Student: The target is a DUF1987 domain-containing protein from Bacteroidota: MEKLKIKETTKTPSVSFDPEHGLFEIRGKSIPENSSGFYGPLIQYVEKYAGNPAARTVLSVRFEFFNTSSSNRIHALFKRFERIFLADRDVLIRWYCENSDDNMRDAGRDFKAILQVPFEIVEVDEL

The starting antibody Fv is: VH: QVQLVQSGAEVKKPGASVKVSCKAFGYTLGGNIIHWVRQAPGQGLEWVGWISFSIGVTNYAQKFQGRVTMTRDTSISTAYMELSRLRSDDTAVYYCARQRESGMILDIWGQGTMVTVSS VL: DIQMTQSPSSVSASVGDRVTIACRASESISNYLNWYQQRPGKAPQLLIYAASNLHSGVPSRFSGSGSGTDFTLTINSLQPEDFATYYCQQGYSSRLTFGGGTKLEIK

In silico complex, binder last:
């Protein structure tokens, strides 16, 4: 399965998916005009990956901020990783937020509360 | 101490809609999931759905899909449940309840809102 | 959806008695099982979470056990304030379900 790389824009995050090593990264701002158009291909990619996942899968997300329409798509993406975990595979989601960003920390806690996949909130000085 | 206070009792006719509010006092609802649970007179508890307060993600019981909408206003720490196309069998006390952690653990409940649907 | 079956639907007991209430899930829910007490005319209150953990302020005469599909709530040495309805609730799936309730009445 080929790596997936998407450069960031002012409205969409960068994406770096490495299925061979099970390393998945999303970083930046998520305020796309069409959230389904941006996240749909990512969800389909992870669905295909789930057919033959790496021994350990780690998704790391570093959102500077995101809008409400992105929330629903991000949740759907996290659910695809959760399905891999529920099939008895090793999966971890890391949610990075700055120490001073109460809103992003609260968002991470919301996602953690509604998911069964291991979900770690990592507070850092700068993303 | 966190307290959930709900809007007052409502009397509605079949076919109408009702919107119940649930306001947090003492703290913001950030990082919390708000559940709605109803109880018809003399009956057990029935889960209606939840909304994640910070990110606005919702999940509804299948029975209510298409008739219920859950929203929130983060600026006033308030969650809402709107139920449309009301029927007499929607007559119940509607509770909001807070979940703080995984496991769908409802540790703080509002006082309940009686919704009566009669012609 | 995951079906939750409580038994008995009602029980009559005296102060000082030991009472056991059963809850069965239609499929494994691990330990994602919570218990609530509801006194007449009041909102439910959390008693036990994750099958066996007492919520803050709950007296030690309450205990919970089980995992998988079979769970129990036990009240040792009933007190007058324990006469209420008790509900189990699974928190395993994204769609919660409650048991039908068990009404505990004074004999």
């Amino acid at each position: 399965m080929e790596k997936l790389k998407i450069k960031e824009t002012t409205k969409t995050p960068s994406v770096s998916f490495d299925p061979e090593h099970g390393l998945f990264e999303i970083r930046g701002k998520s305020i796309p005009e069409n959230s389904s158009g941006f996240y749909g291909p990512l969800i389909q990619y992870v669905e295909k990956y789930a057919g033959n996942p790496a021994a350990r899968t780690v998704l790391s997300v570093r959102f500077e901020f995101f809008n409400t329409s992105s929330s629903n798509r991000i949740h759907a993406l996290f659910k695809r990783f959760e399905r891999i975990f529920l099939a008895d595979r090793d999966v971890l989601i890391r949610w990075y937020c700055e120490n001073s960003d109460d809103n992003m920390r609260d968002a991470g806690r919301d996602f953690k509360a509604i998911l069964q996949v291991p979900f770690e909130i990592v507070e850092v000085d700068e993303l | 101490q966190v307290q959930l206070v709900q809007s007052g009792a409502e009397v509605k006719k079949p076919g109408a809609s009702v919107k119940v509010s649930c306001k947090a006092f003492g703290y913001t609802l950030g990082g919390n999931i708000i559940h709605w649970v109803r109880q018809a007179p003399g009956q057990g508890l029935e889960w209606v759905g939840w909304i994640s307060f910070s990110i606005g993600v919702t999940n509804y019981a299948q029975k209510f899909q298409g008739r219920v909408t859950m929203t929130r206003d983060t600026s006033i720490s308030t969650a809402y449940m709107e139920l449309s196309r009301l029927r007499s069998d929607d007559t119940a006390v509607y509770y909001c309840a807070r979940q703080r952690e995984s496991g769908m653990i409802l540790d703080i409940w509002g006082q309940g809102t009686m919704v009566t649907v009669s012609s | 959806d995951i079906q939750m079956t409580q038994s008995p639907s009602s029980v009559s007991a005296s102060v000082g008695d030991r009472v056991t209430i059963a809850c069965r899930a239609s499929e494994s829910i691990s330990n994602y099982l919570n218990w609530y007490q509801q006194r007449p005319g009041k909102a439910p209150q959390l008693l036990i979470y994750a099958a066996s953990n007492l919520h803050s302020g709950v007296p030690s005469r309450f205990s919970g056990s089980g995992s998988g599909t079979d769970f129990t709530l036990t009240i040792n040495s009933l007190q007058p304030e324990d006469f209420a309805t008790y509900y189990c609730q699974q928190g395993y799936s994204s769609r919660l379900t409650f048991g039908g309730g068990t009404k505990l009445e004074i004999k």

Where do they meet?

Tutor: Mainly along the target's helical stretch from D106 to I114, with F66, S71, H75 and Q116 nearby. Every structure and binding effect we discuss is computed, not measured. Binder residues carry HC or LC, for heavy or light chain, and are numbered sequentially along each; unlabelled residues are the target's.

Student: The first design has HC G to P at position 31 and S to K at position 52. The glycine makes a backbone hydrogen bond to D110, and the serine rests against that aspartate. Is predicted binding more or less avid?

Tutor: Far less avid. No reliable pose emerges, but a rigid proline or long lysine may crowd the loops around D110.

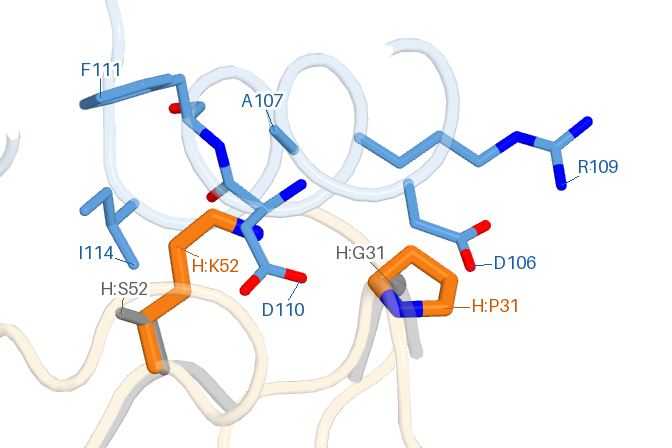
HC G to P at position 31 and S to K at position 52, overlaid on the parent pose near D110, with old side chains gray, new ones orange and target residues blue. Throughout, dashed lines are the polar contacts of just the one model drawn; a bond that most other predictions lack is treated as absent in the text.

Student: Next come HC G to D at position 30, I to L at position 33 and S to D at position 102, with LC Y to R at position 92. The glycine grazes D106 and D110, the isoleucine lies against D110, A113 and I114, and the serine and tyrosine make backbone bonds with K112 and Q116, respectively. Worth keeping?

Tutor: No, predicted binding declines sharply. HC D30 approaches D106, suggesting repulsion, HC L33 retains only I114, and HC D102 loses steady contact. The Q116 bond survives, but two backbone bonds to D110 disappear.

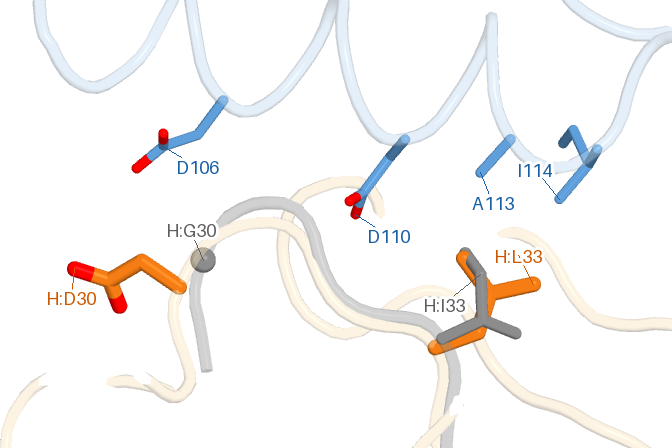
HC I to L at position 33 and G to D at position 30, with D106, D110, A113 and I114.

Student: True or false: HC G to K at position 31 and S to F at position 102, replacing residues bonded to D110 and K112, would cost binding.

Tutor: True, the predicted loss is large. Without a dependable pose, I cannot say which bulky replacement is responsible.

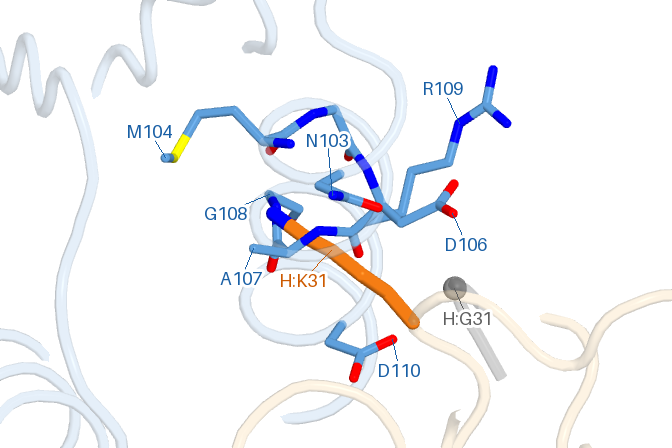
HC G to K at position 31, overlaid on the parent pose near D106 and D110.

Student: Take HC G to Y at position 31, S to D at position 54, G to H at position 56 and V to T at position 57. The first two originals bond to D110, the third has no steady partner, and the valine meets S71, H75 and I114. Is this a worse binder?

Tutor: Yes, it is predicted to be far worse. Its placement is uncertain, though an added acid might clash with acidic D106 and D110.

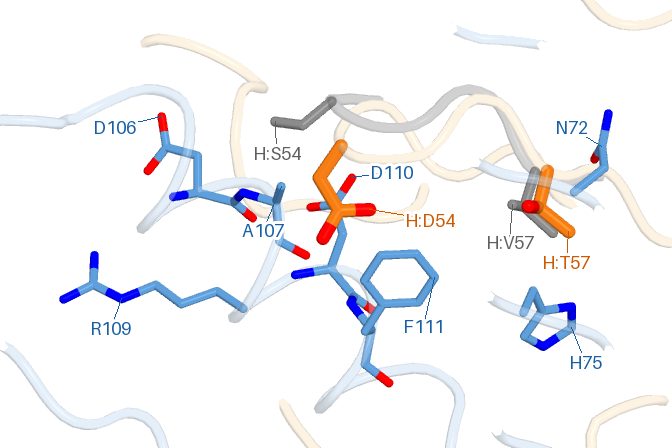
HC S to D at position 54 and V to T at position 57, overlaid on the parent pose near H75, D106 and D110.

Student: Does HC G to A at position 30 alone, where glycine brushes D106 and D110, bind more or less avidly?

Tutor: Less avidly, by prediction. Alanine brushes only D106, which explains little; perhaps the loop needs glycine's flexibility.

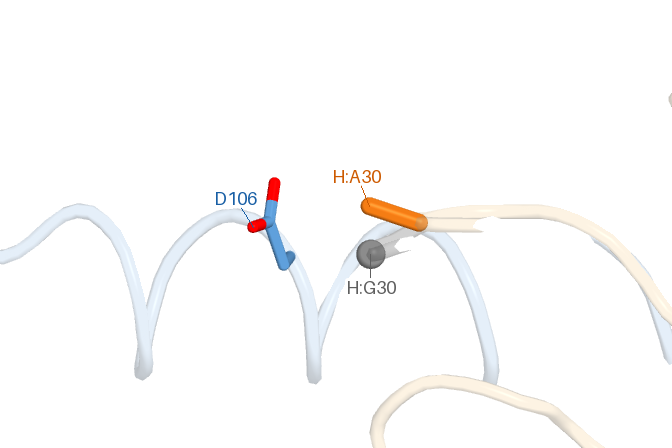
HC G to A at position 30, beside D106.

Student: Would HC S to I at position 102 with LC Y to L at position 92 be worth keeping? The originals bond to K112 and Q116.

Tutor: No, modelled binding falls steeply. Isoleucine merely skims K112 and A113, while leucine leans on Q116. Greasy contact apparently cannot replace the lost hydrogen bonds.

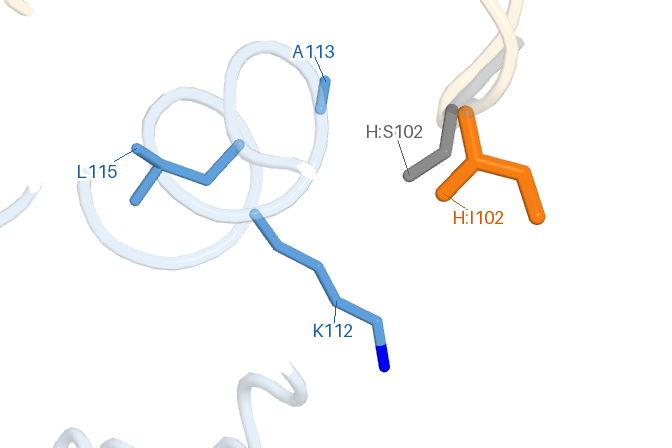
HC S to I at position 102, with K112, A113 and L115.

Student: Consider HC I to T at position 33, S to G at position 52 and G to Y at position 56, plus LC Y to H at position 92. Between them, the originals touch D110, A113, I114 and Q116. True or false: binding suffers.

Tutor: True, and heavily in the prediction. HC Y56 reaches T68 and LC H92 keeps the Q116 bond, but HC T33 and HC G52 scarcely reach the helix, and HC I55 leaves F66. Thinner packing is a plausible cause.

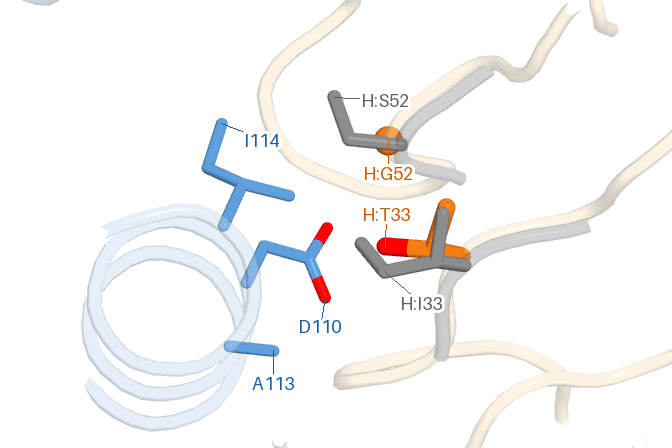
HC I to T at position 33 and S to G at position 52, with D110, A113 and I114.

Student: Now HC S to K at position 54, I to N at position 55, G to S at position 56 and Q to W at position 99. The serine contacts D106 and D110, the isoleucine nestles among F66, A107, D110 and F111, and the glutamine bonds to A113's backbone. Is the binder worse?

Tutor: Yes, far worse as computed, with no trustworthy pose. Losing isoleucine's hydrophobic fit could contribute, but four mutations obscure the cause.

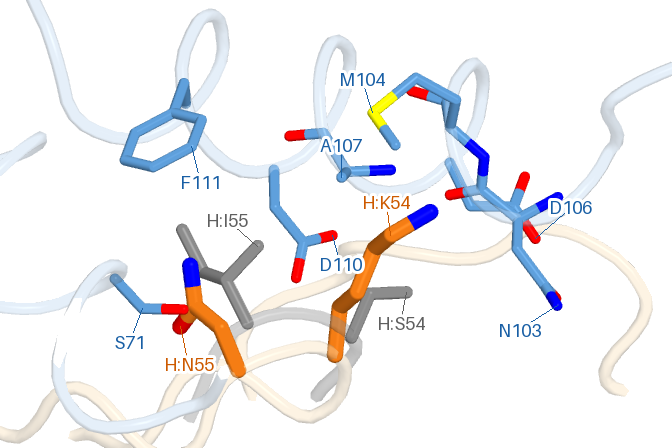
HC I to N at position 55 and S to K at position 54, overlaid on the parent pose near D106, D110 and F111.

Student: And HC S to K at position 54 alone, replacing that partner of D106 and D110: more or less avid?

Tutor: Less avid in the model. The antibody sits differently, with lysine against D88. Perhaps the original niche is too tight for it, despite the complementary charge.

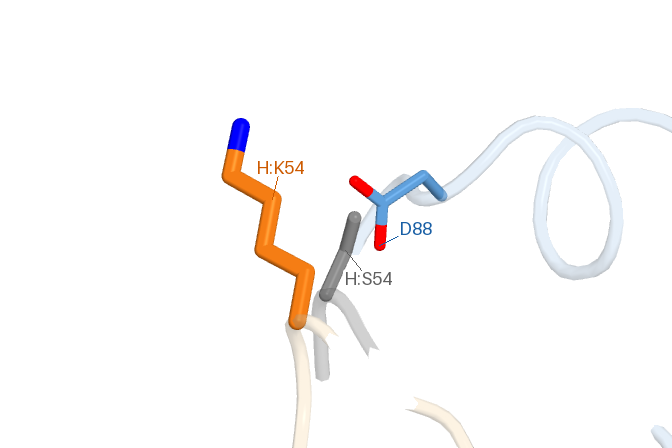
HC S to K at position 54 near D88, with the parent overlaid on the new pose.

Student: Would HC G to S at position 31 and M to R at position 104 be worth adopting? The glycine bonds to D110; the methionine has no lasting contact.

Tutor: Yes, predicted binding improves, and this becomes the parent sequence. HC R104 hydrogen-bonds to I114's backbone. HC S52 gains a bond to D110, while HC S31 and HC I55 lack the earlier backbone bonds there. Arginine's new bond may outweigh those losses, though neither mutation appears alone.

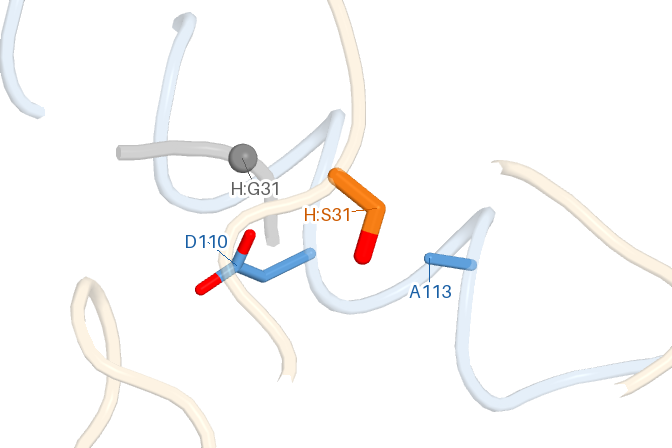
HC G to S at position 31 near D110 and A113, with the earlier parent overlaid on the new pose.

Student: True or false: HC I to Y at position 55 and E to M at position 101 would cost binding. The isoleucine sits against F66, A107, D110 and F111; the glutamate grazes A113.

Tutor: True, a large loss is expected. No convincing pose results; tyrosine may be too big for isoleucine's place.

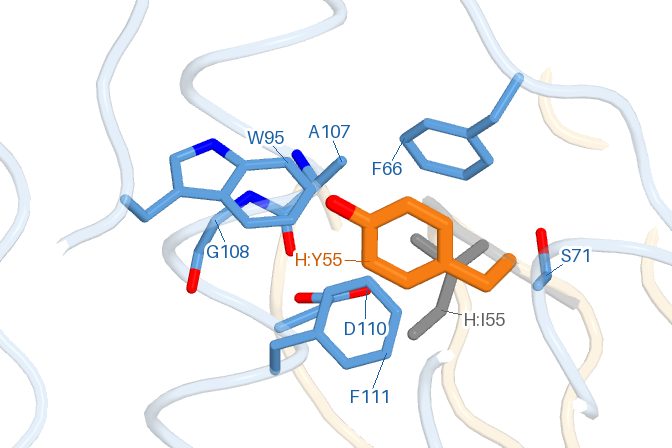
HC I to Y at position 55, overlaid on the parent pose near F66, A107 and F111.

Student: Next are HC S to G at position 31, I to V at position 34 and S to R at position 102, with LC L to P at position 96. HC S31 skims D110, HC S102 skims K112, A113 and L115, and the others lack steady contacts. Is this binder worse?

Tutor: No, it is predicted to bind better, so all four enter the parent sequence. HC R102 bonds to the backbones of K112, L115, Q116 and V117, and HC G31 and HC I55 regain their D110 bonds as HC S52 loses its own. The valine and proline make no steady contact. Arginine's several donors probably suit exposed carbonyls at the helix end, although the credit may be shared.

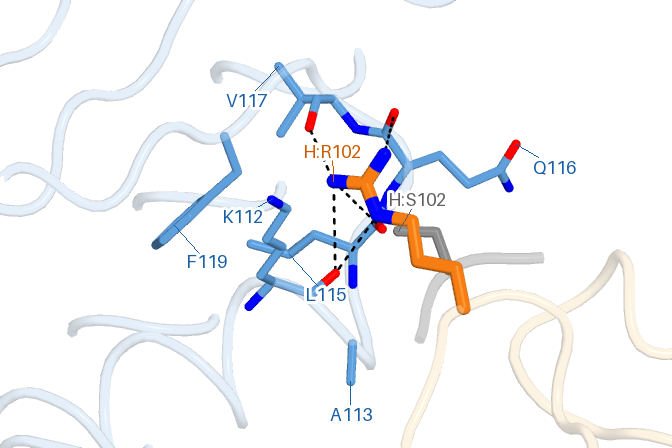
HC S to R at position 102, with K112, L115, Q116 and V117.

Student: With HC R to E at position 102, the residue making those four backbone contacts, is binding more or less avid?

Tutor: Less avid, as predicted here. Glutamate only brushes K112 and A113, and HC V57 loses S71. Glutamate cannot donate hydrogen bonds to carbonyls, which supports that reading. Arginine stays.

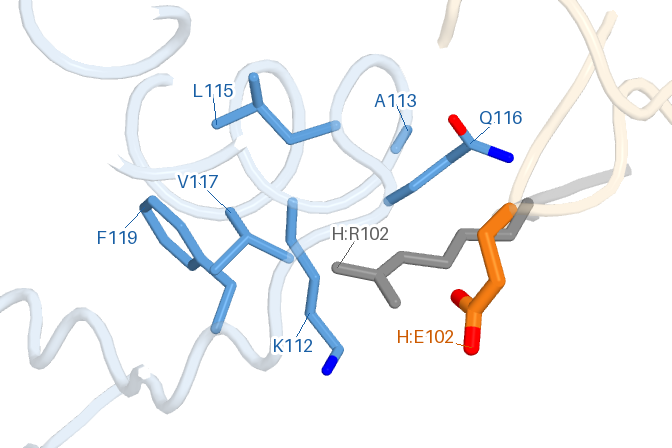
HC R to E at position 102, with K112, A113 and Q116.

Student: Is HC S to A at position 52, where serine rests on D110, worth keeping?

Tutor: Yes, computed binding improves, and it is kept. Alanine also rests on D110, so the contacts don't explain the gain. It may avoid burying an unpaired hydroxyl.

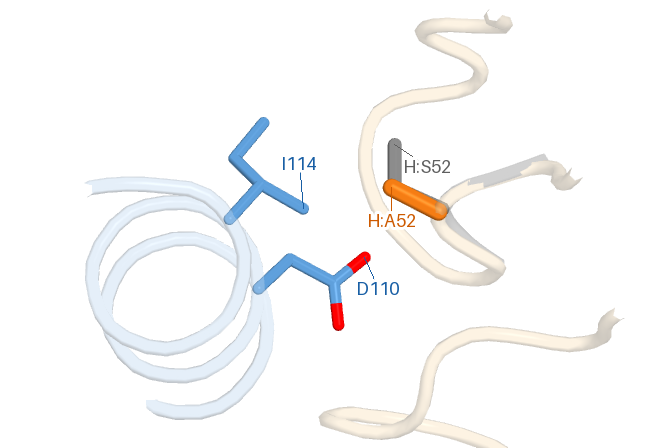
HC S to A at position 52, with D110 and I114.

Student: Which design is best overall?

Tutor: That one, predicted to bind far better than the start: VH: QVQLVQSGAEVKKPGASVKVSCKAFGYTLGGNIVHWVRQAPGQGLEWVGWIAFSIGVTNYAQKFQGRVTMTRDTSISTAYMELSRLRSDDTAVYYCARQRERGRILDIWGQGTMVTVSS VL: DIQMTQSPSSVSASVGDRVTIACRASESISNYLNWYQQRPGKAPQLLIYAASNLHSGVPSRFSGSGSGTDFTLTINSLQPEDFATYYCQQGYSSRPTFGGGTKLEIK

It carries HC V34, HC A52, HC R102, HC R104 and LC P96. Its interface is confidently modelled, though HC R104 is no longer among the main contacts.

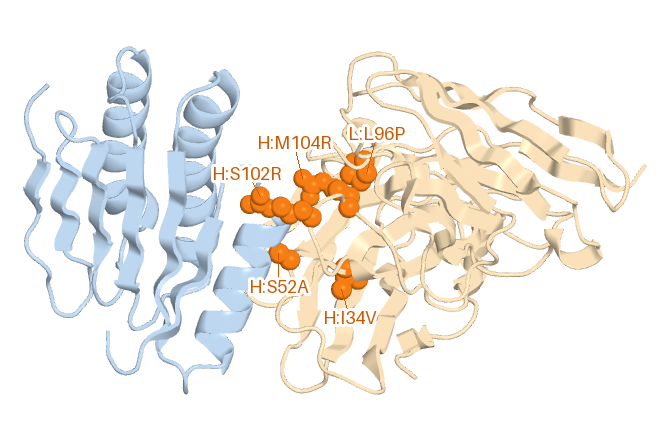
The final complex, with the target pale blue, the binder pale orange and side chains differing from the start as orange spheres.

Student: What does this target want from a binder?

Tutor: The predictions favor backbone hydrogen bonds around D110, with small residues nearby: HC G30, HC G31, HC A52 and HC S54. They favor hydrophobic packing, with HC I33 and HC W50 on I114 and HC I55 against F66 and F111. Around the helix end they favor hydrogen bonding from HC Q99, LC Y92 and especially the long, donor-rich HC R102. They argue against bulk around D110, acids facing D106 or the helix end, and replacing HC I55, though much of that evidence comes from combined mutations.